Design review of a minibinder against a Pedobacter AraC family regulator

The target was an AraC family transcriptional regulator from Pedobacter, possibly a single domain of it.

Target sequence: MKSVWDHITALHDHVLSHLDDRLSLTDLAKKFNISASTMRKQFQKQYHISLYRFIQQNRMEKALLLLREGKLTIGEVGVAVGYFEPANFTNAFIKYYGLSPKHANEIRLPNSAQAS

Starting 63-residue binder: LSEETERVLALAEEVVDESPVSEDTDALEEILFEADFPPPTPEADRRILAGAIELLERIARAQ

This is the structural model for those sequences.
Amino acid sequence: MKSVWDHITALHDHVLSHLDDRLSLTDLAKKFNISASTMRKQFQKQYHISLYRFIQQNRMEKALLLLREGKLTIGEVGVAVGYFEPANFTNAFIKYYGLSPKHANEIRLPNSAQAS
Amino acid sequence: LSEETERVLALAEEVVDESPVSEDTDALEEILFEADFPPPTPEADRRILAGAIELLERIARAQ
């Protein structure tokens, strides 16, 4: 049996590679053949953030970078980070950053937004 | 989603981060995942709100 650490590292990497997919707690737990409780507990222990917030944080950070590049419409950025309804993306972005996506250039990025 | 539902979901996020893992917090986090992609219908809003409230009450009672 691989360590629980190794299973959660694989989950972490899977999520980062699939931000454009609909992700759910139930489907992720099935994919990694573990209970939702075990998955949530170990993820929070290992990364100090809920799985939900981790996904939202990474989607929003990727979205900000894409918006600032200026090559995609707001709707296209939303799809690239897993939001298939433009209103859902706009609402999530405003909730996270406090500003609409059209004002993305006014948002300050942390120095290490990509964290290596 | 309505303003009331968004306020309840913000509380749910705090609870999911801060509470011991349980079946109730599992279900609450699942609601958070669902709420990011709701159909724009009053039925979806009511279901999400009612589910989140019920779970928050159960978690508070169990602590």

The site was largely helical, combining the target's nonpolar L25, L51, Y52 and I55 with basic R40, K41 and R53, beside a loop from G82 to E85. All structures and binding outcomes here came from computation, not experiment. Each mutant was built on the reference, meaning the best design up to that point, and every replacement was in the binder.

Mutant 1. F33E replaced a helix 2 phenylalanine that nestled among target L23, S24, L25, L51, Y52 and I55. Predicted binding suffered badly, and the reference stayed. No reliable complex emerged, probably because a carboxylate could neither fill this nonpolar pocket nor shed its water there cheaply.

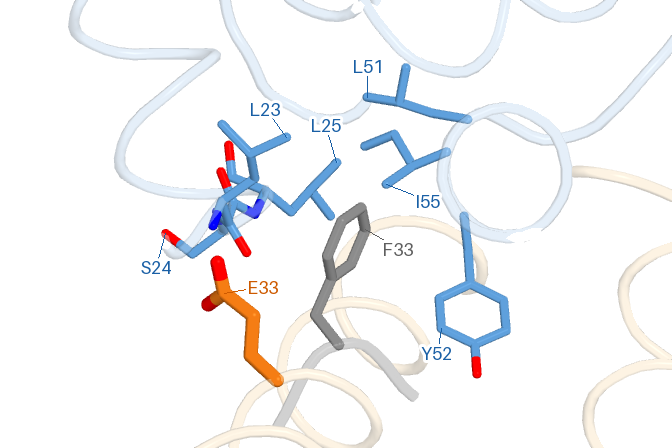
F33E overlaid on the earlier pose near target L25, Y52 and I55, with the old side chain gray, the new one orange and target residues blue. The close-ups each come from a single predicted structure, whose polar contacts are dashed; some don't hold up in repeat predictions, and the text doesn't count them.

Mutant 2. D17R accompanied F33E, replacing a helix 1 aspartate that hydrogen-bonded to target S50 and formed a salt bridge with target R53. Introduced into the reference, the pair produced a large predicted loss and was dropped. The binder's placement became uncertain, but F33E had done that alone, so D17R could not be judged.

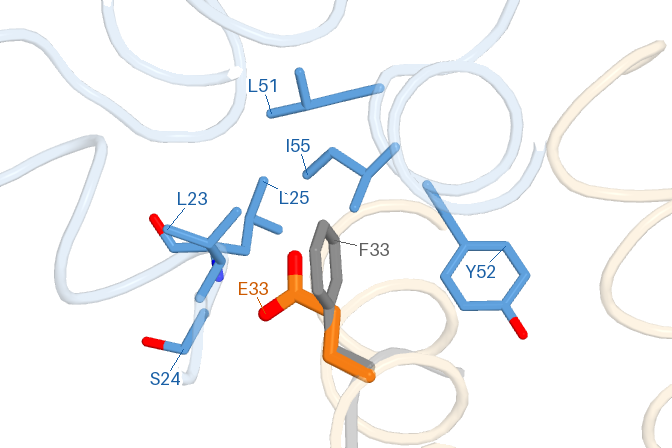
F33E overlaid on the earlier pose beside target L23, L25 and L51.

Mutant 3. E13F and E23K removed two glutamates. E13, in helix 1, lay against target Y52 and paired with target R53 and K95; E23, in helix 2, had no persistent partner. The mutant was predicted to underperform the reference by far and was discarded. It found no dependable pose. Lost salt bridges and added positive charge near a basic surface were both plausible causes.

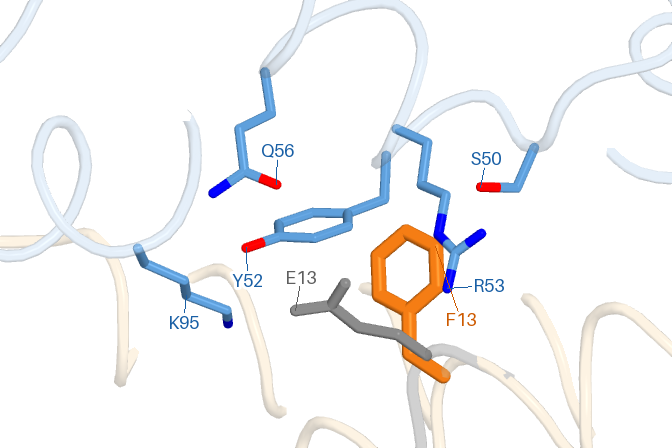
E13F overlaid on the earlier pose near target Y52, R53 and K95.

Mutant 4. F37N changed a loop residue just past helix 2 that rested on target G82 and Y83. The model expected binding to rise sharply, and this became the reference. N37 hydrogen-bonded to the backbone of target G82 and F84, packed against F84, and used its own backbone to bond with target R22. The target loop's available backbone groups apparently suited a small amide better than a ring.

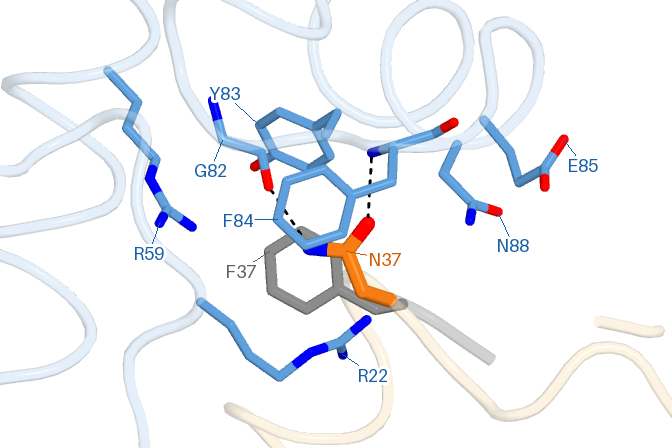
F37N with target R22, G82, Y83 and F84.

Mutant 5. D26Y and L32Y put tyrosines into helix 2. D26 had touched target A36, hydrogen-bonded to S37 and paired with R40, while L32 leaned on target Y52. With both made, binding was likely to be much poorer, so neither was kept. No convincing complex was modelled; either ring may have been too bulky.

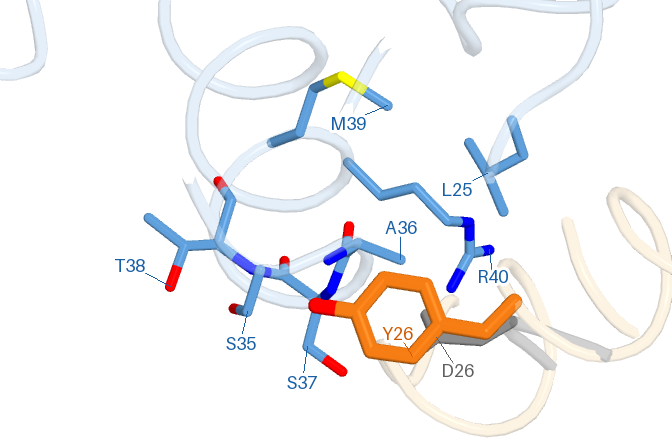
D26Y overlaid on the earlier pose near target A36, S37 and R40.

Mutant 6. T25I and F33E altered a helix 2 threonine hydrogen-bonded to target R40 and the pocket phenylalanine. The result was likely a far poorer binder than the reference and was set aside. Docking was again unresolved, and the known cost of F33E masked any effect of T25I.

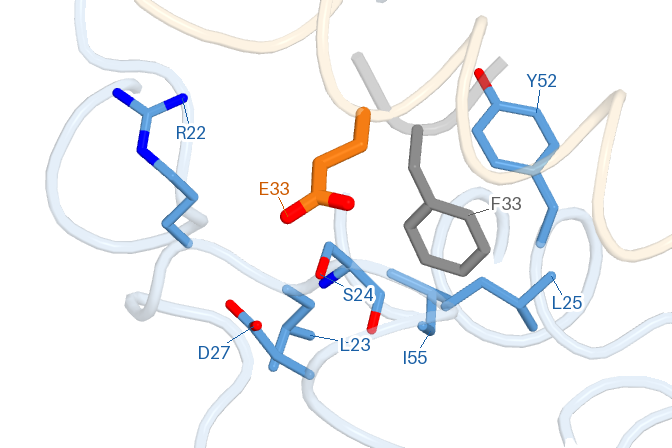
F33E overlaid on the earlier pose beside target L25, Y52 and I55.

Mutant 7. D26T and D36V replaced two helix 2 aspartates, the first engaging target A36, S37 and R40, the second hydrogen-bonding to target Y52 and touching Y83. Predicted binding improved, and both entered the reference. Binder T26 traded the R40 salt bridge for a hydrogen bond and still bonded to S37. Binder V36 packed on Y83 and made a backbone hydrogen bond to target N88, while binder E29 gained contact with target L25. Compact, uncharged side chains seemed to fit, though neither replacement could be credited separately.

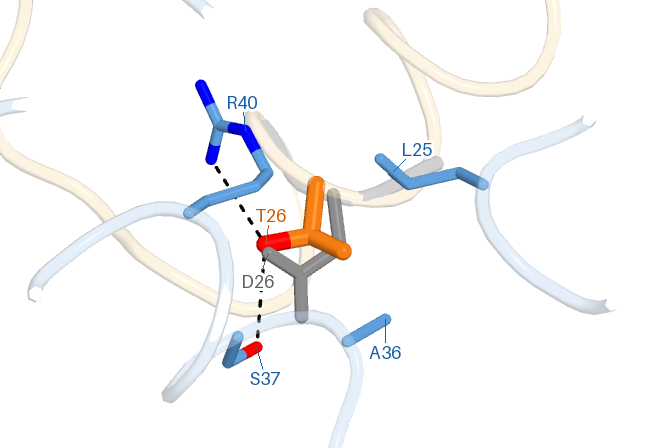
D26T with target L25, A36, S37 and R40.

Mutant 8. V21Q changed the loop valine between helices 1 and 2, which sat against target S37, R40 and K41. It produced a large loss in computed binding and was not retained. Q21 only grazed S37 and K41, and binder E29 lost target L25. Valine's short, branched shape probably seated the loop better.

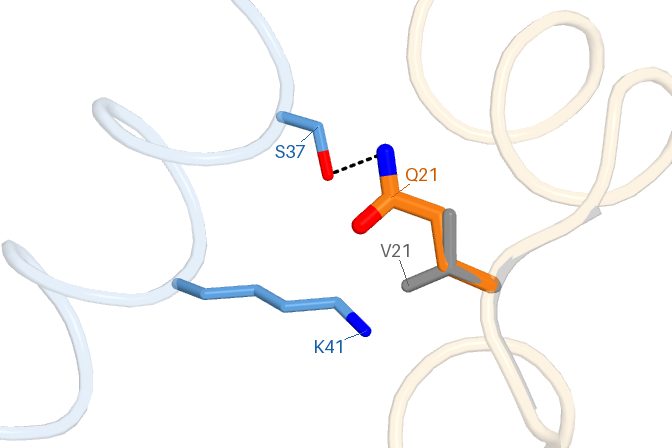
V21Q near target S37 and K41, with the old binder overlaid on the new pose.

Mutant 9. L32F enlarged the helix 2 leucine lying on target Y52. This binder was predicted to fall far short of the reference, which stood. F32 still met Y52, but binder D17 lost its bond to target S50, and binder V21 left target S37 and R40. The ring may have shifted the binder, consistent with the mutant containing L32Y.

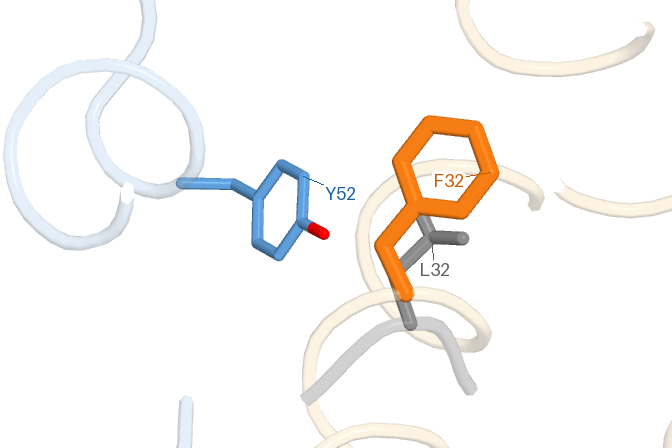
L32F beside target Y52.

Mutant 10. E23Q and E29D altered helix 2, where E23 now hydrogen-bonded to target S37. E29 touched target L25, paired with R40 and bonded to the Y52 backbone. The model expected binding to fall steeply, and both were dropped. No trustworthy pose remained. Aspartate may have been too short to bridge those partners, although E23Q could have contributed.

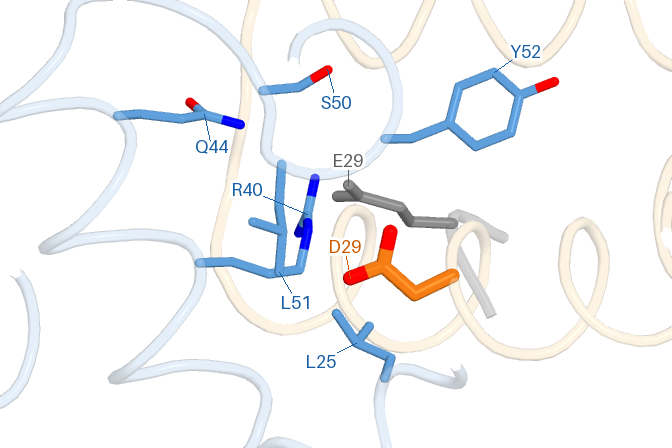
E29D overlaid on the earlier pose near target L25, R40 and Y52.

Mutant 11. D17F and V21Y replaced the aspartate serving target S50 and R53 and the valine against target S37, R40 and K41. Binding was likely to be poorer, leaving the reference unchanged. F17 packed on target I49 and R53 and bonded through its backbone to target Q44. Y21 kept only K41, and binder T26 lost its S37 bond. The new packing apparently did not repay these losses and the missing salt bridge.

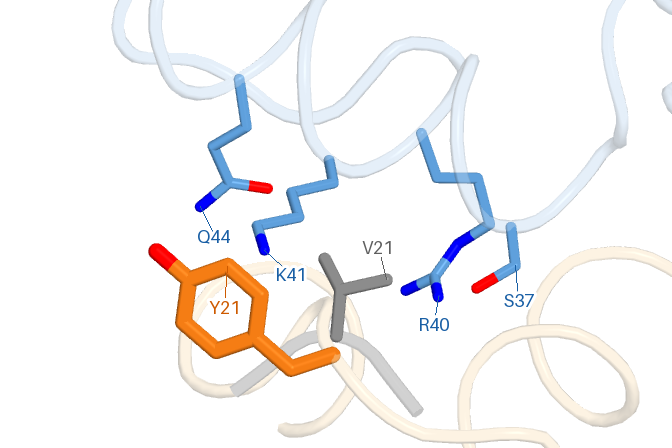
V21Y with target S37, R40, K41 and Q44.

Mutant 12. L1M changed the N-terminal residue, which had no lasting target contact, and D17E lengthened the acid facing target S50 and R53. This was likely a better binder and became the reference. E17 lacked the R53 salt bridge but packed on target I49 and R53 and bonded to both the side chain and backbone of S50. Binder E13 also gained packing on R53. Since M1 stayed clear of the target, glutamate's reach was the likelier explanation, though it was not isolated.

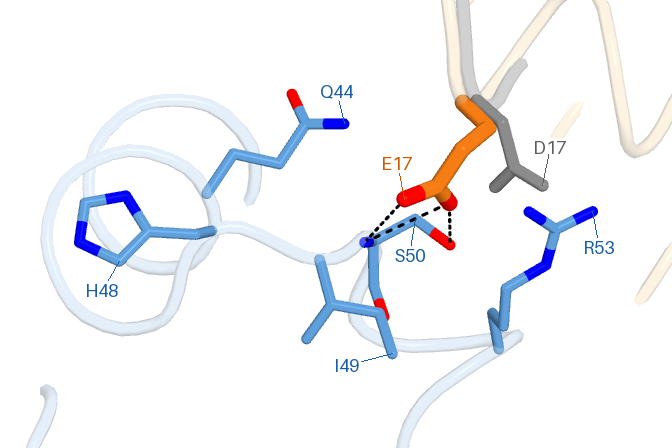
D17E with target I49, S50 and R53.

Mutant 13. V16Y and E29M replaced a helix 1 valine that brushed target R40, Q44 and S50, and the glutamate linking target L25, R40 and Y52. Predicted binding suffered greatly, so neither was carried forward. Y16 reached R40 and Y52, and M29 packed on L25, R40 and target L51. However, the polar bonds of E29 vanished, as did the salt bridges from binder E13 and E14 to target R53. Nonpolar contact seemed a poor substitute.

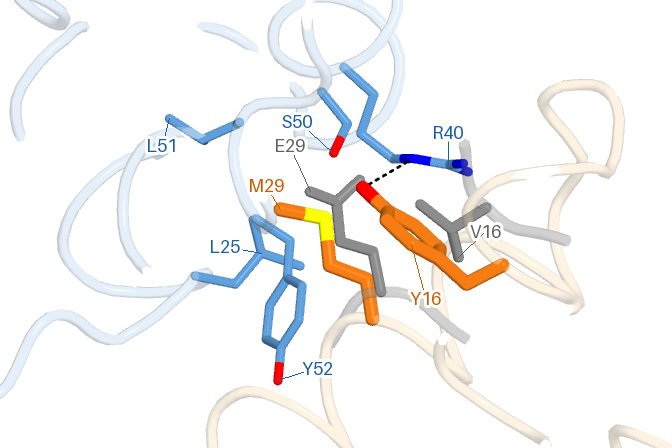
E29M and V16Y with target L25, R40, L51 and Y52.

Mutant 14. V16A alone trimmed that lightly touching valine. It produced a loss in predicted binding and was left out. A16 made a backbone hydrogen bond to target R40, but binder E17 lost target I49. Valine may have helped position its neighbors, though the contacts explained little.

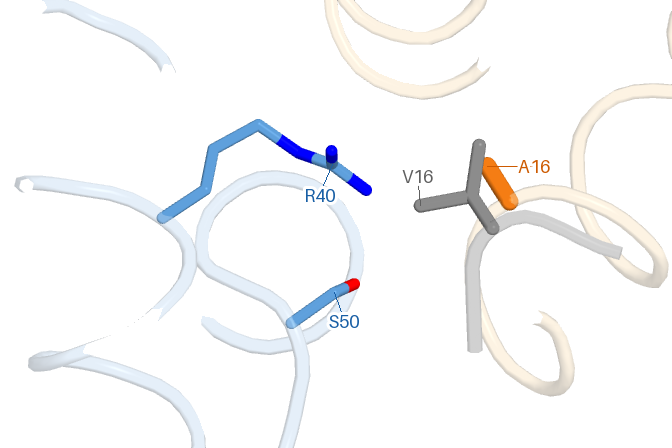
V16A near target R40 and S50.

Mutant 15. E6R changed a helix 1 glutamate at the fringe of target N91, and F33K replaced the pocket phenylalanine. The mutant was predicted to do far worse than the reference and was discarded. No credible complex formed. The pocket probably disfavored either charge, although E6R was never tested alone.

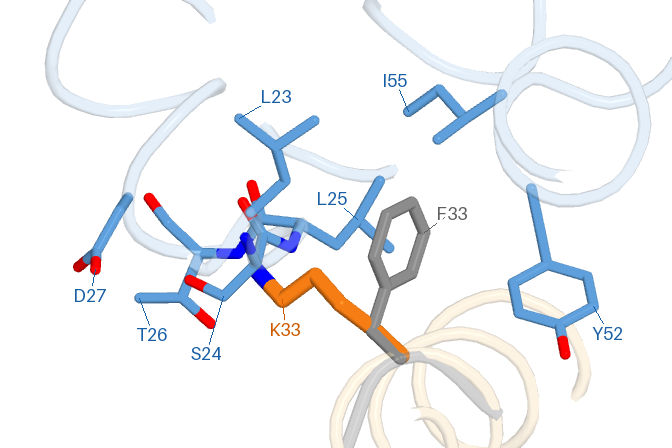
F33K overlaid on the earlier pose near target L23, L25, Y52 and I55.

Mutant 16. E17R reversed the charge that lay against target I49, S50 and R53. The model expected binding to fall sharply, and the reference held. R17 sat close to the like-charged R53, suggesting repulsion. Binder E13 lost its packing on R53, E14 its salt bridge there, and E30 its bond to the backbone of target T26.

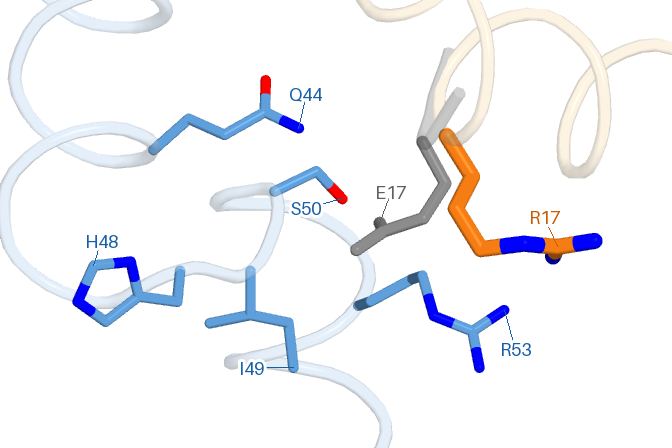
E17R with target I49, S50 and R53.

The best design was mutant 12, carrying L1M, D17E, D26T, D36V and F37N. It had a confidently modelled interface and was predicted to bind far better than the start.

Final sequence: MSEETERVLALAEEVVEESPVSEDTTALEEILFEAVNPPPTPEADRRILAGAIELLERIARAQ

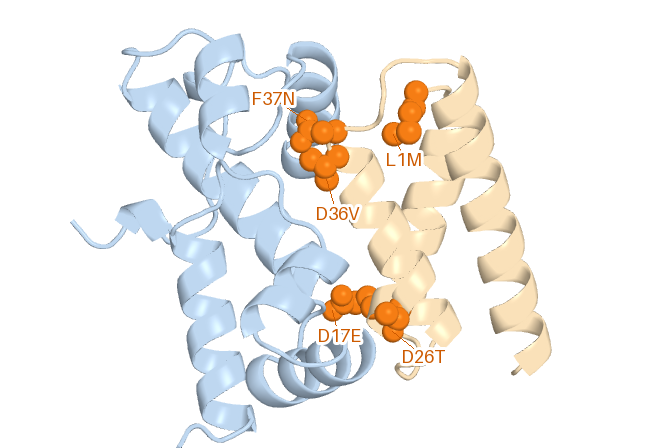
The final complex, with the target pale blue, the binder pale orange and side chains that differ from the start as orange spheres.

For this target, the predictions favored binder F33 in the nonpolar pocket around target L25, L51, Y52 and I55, and a small amide, N37, against the target's G82 to F84 backbone. They favored binder glutamates at 13 and 17 around target R53 and S50, and at 29 beside target R40 and Y52, although much of that evidence came from paired replacements. Compact side chains suited the remaining tested contacts: binder V16, V21 and L32, with T26 and V36 supported only together. The predictions argued against charge at binder position 33, positive charge at 17, a ring at 32, longer side chains at 21 and trimming 16 to alanine.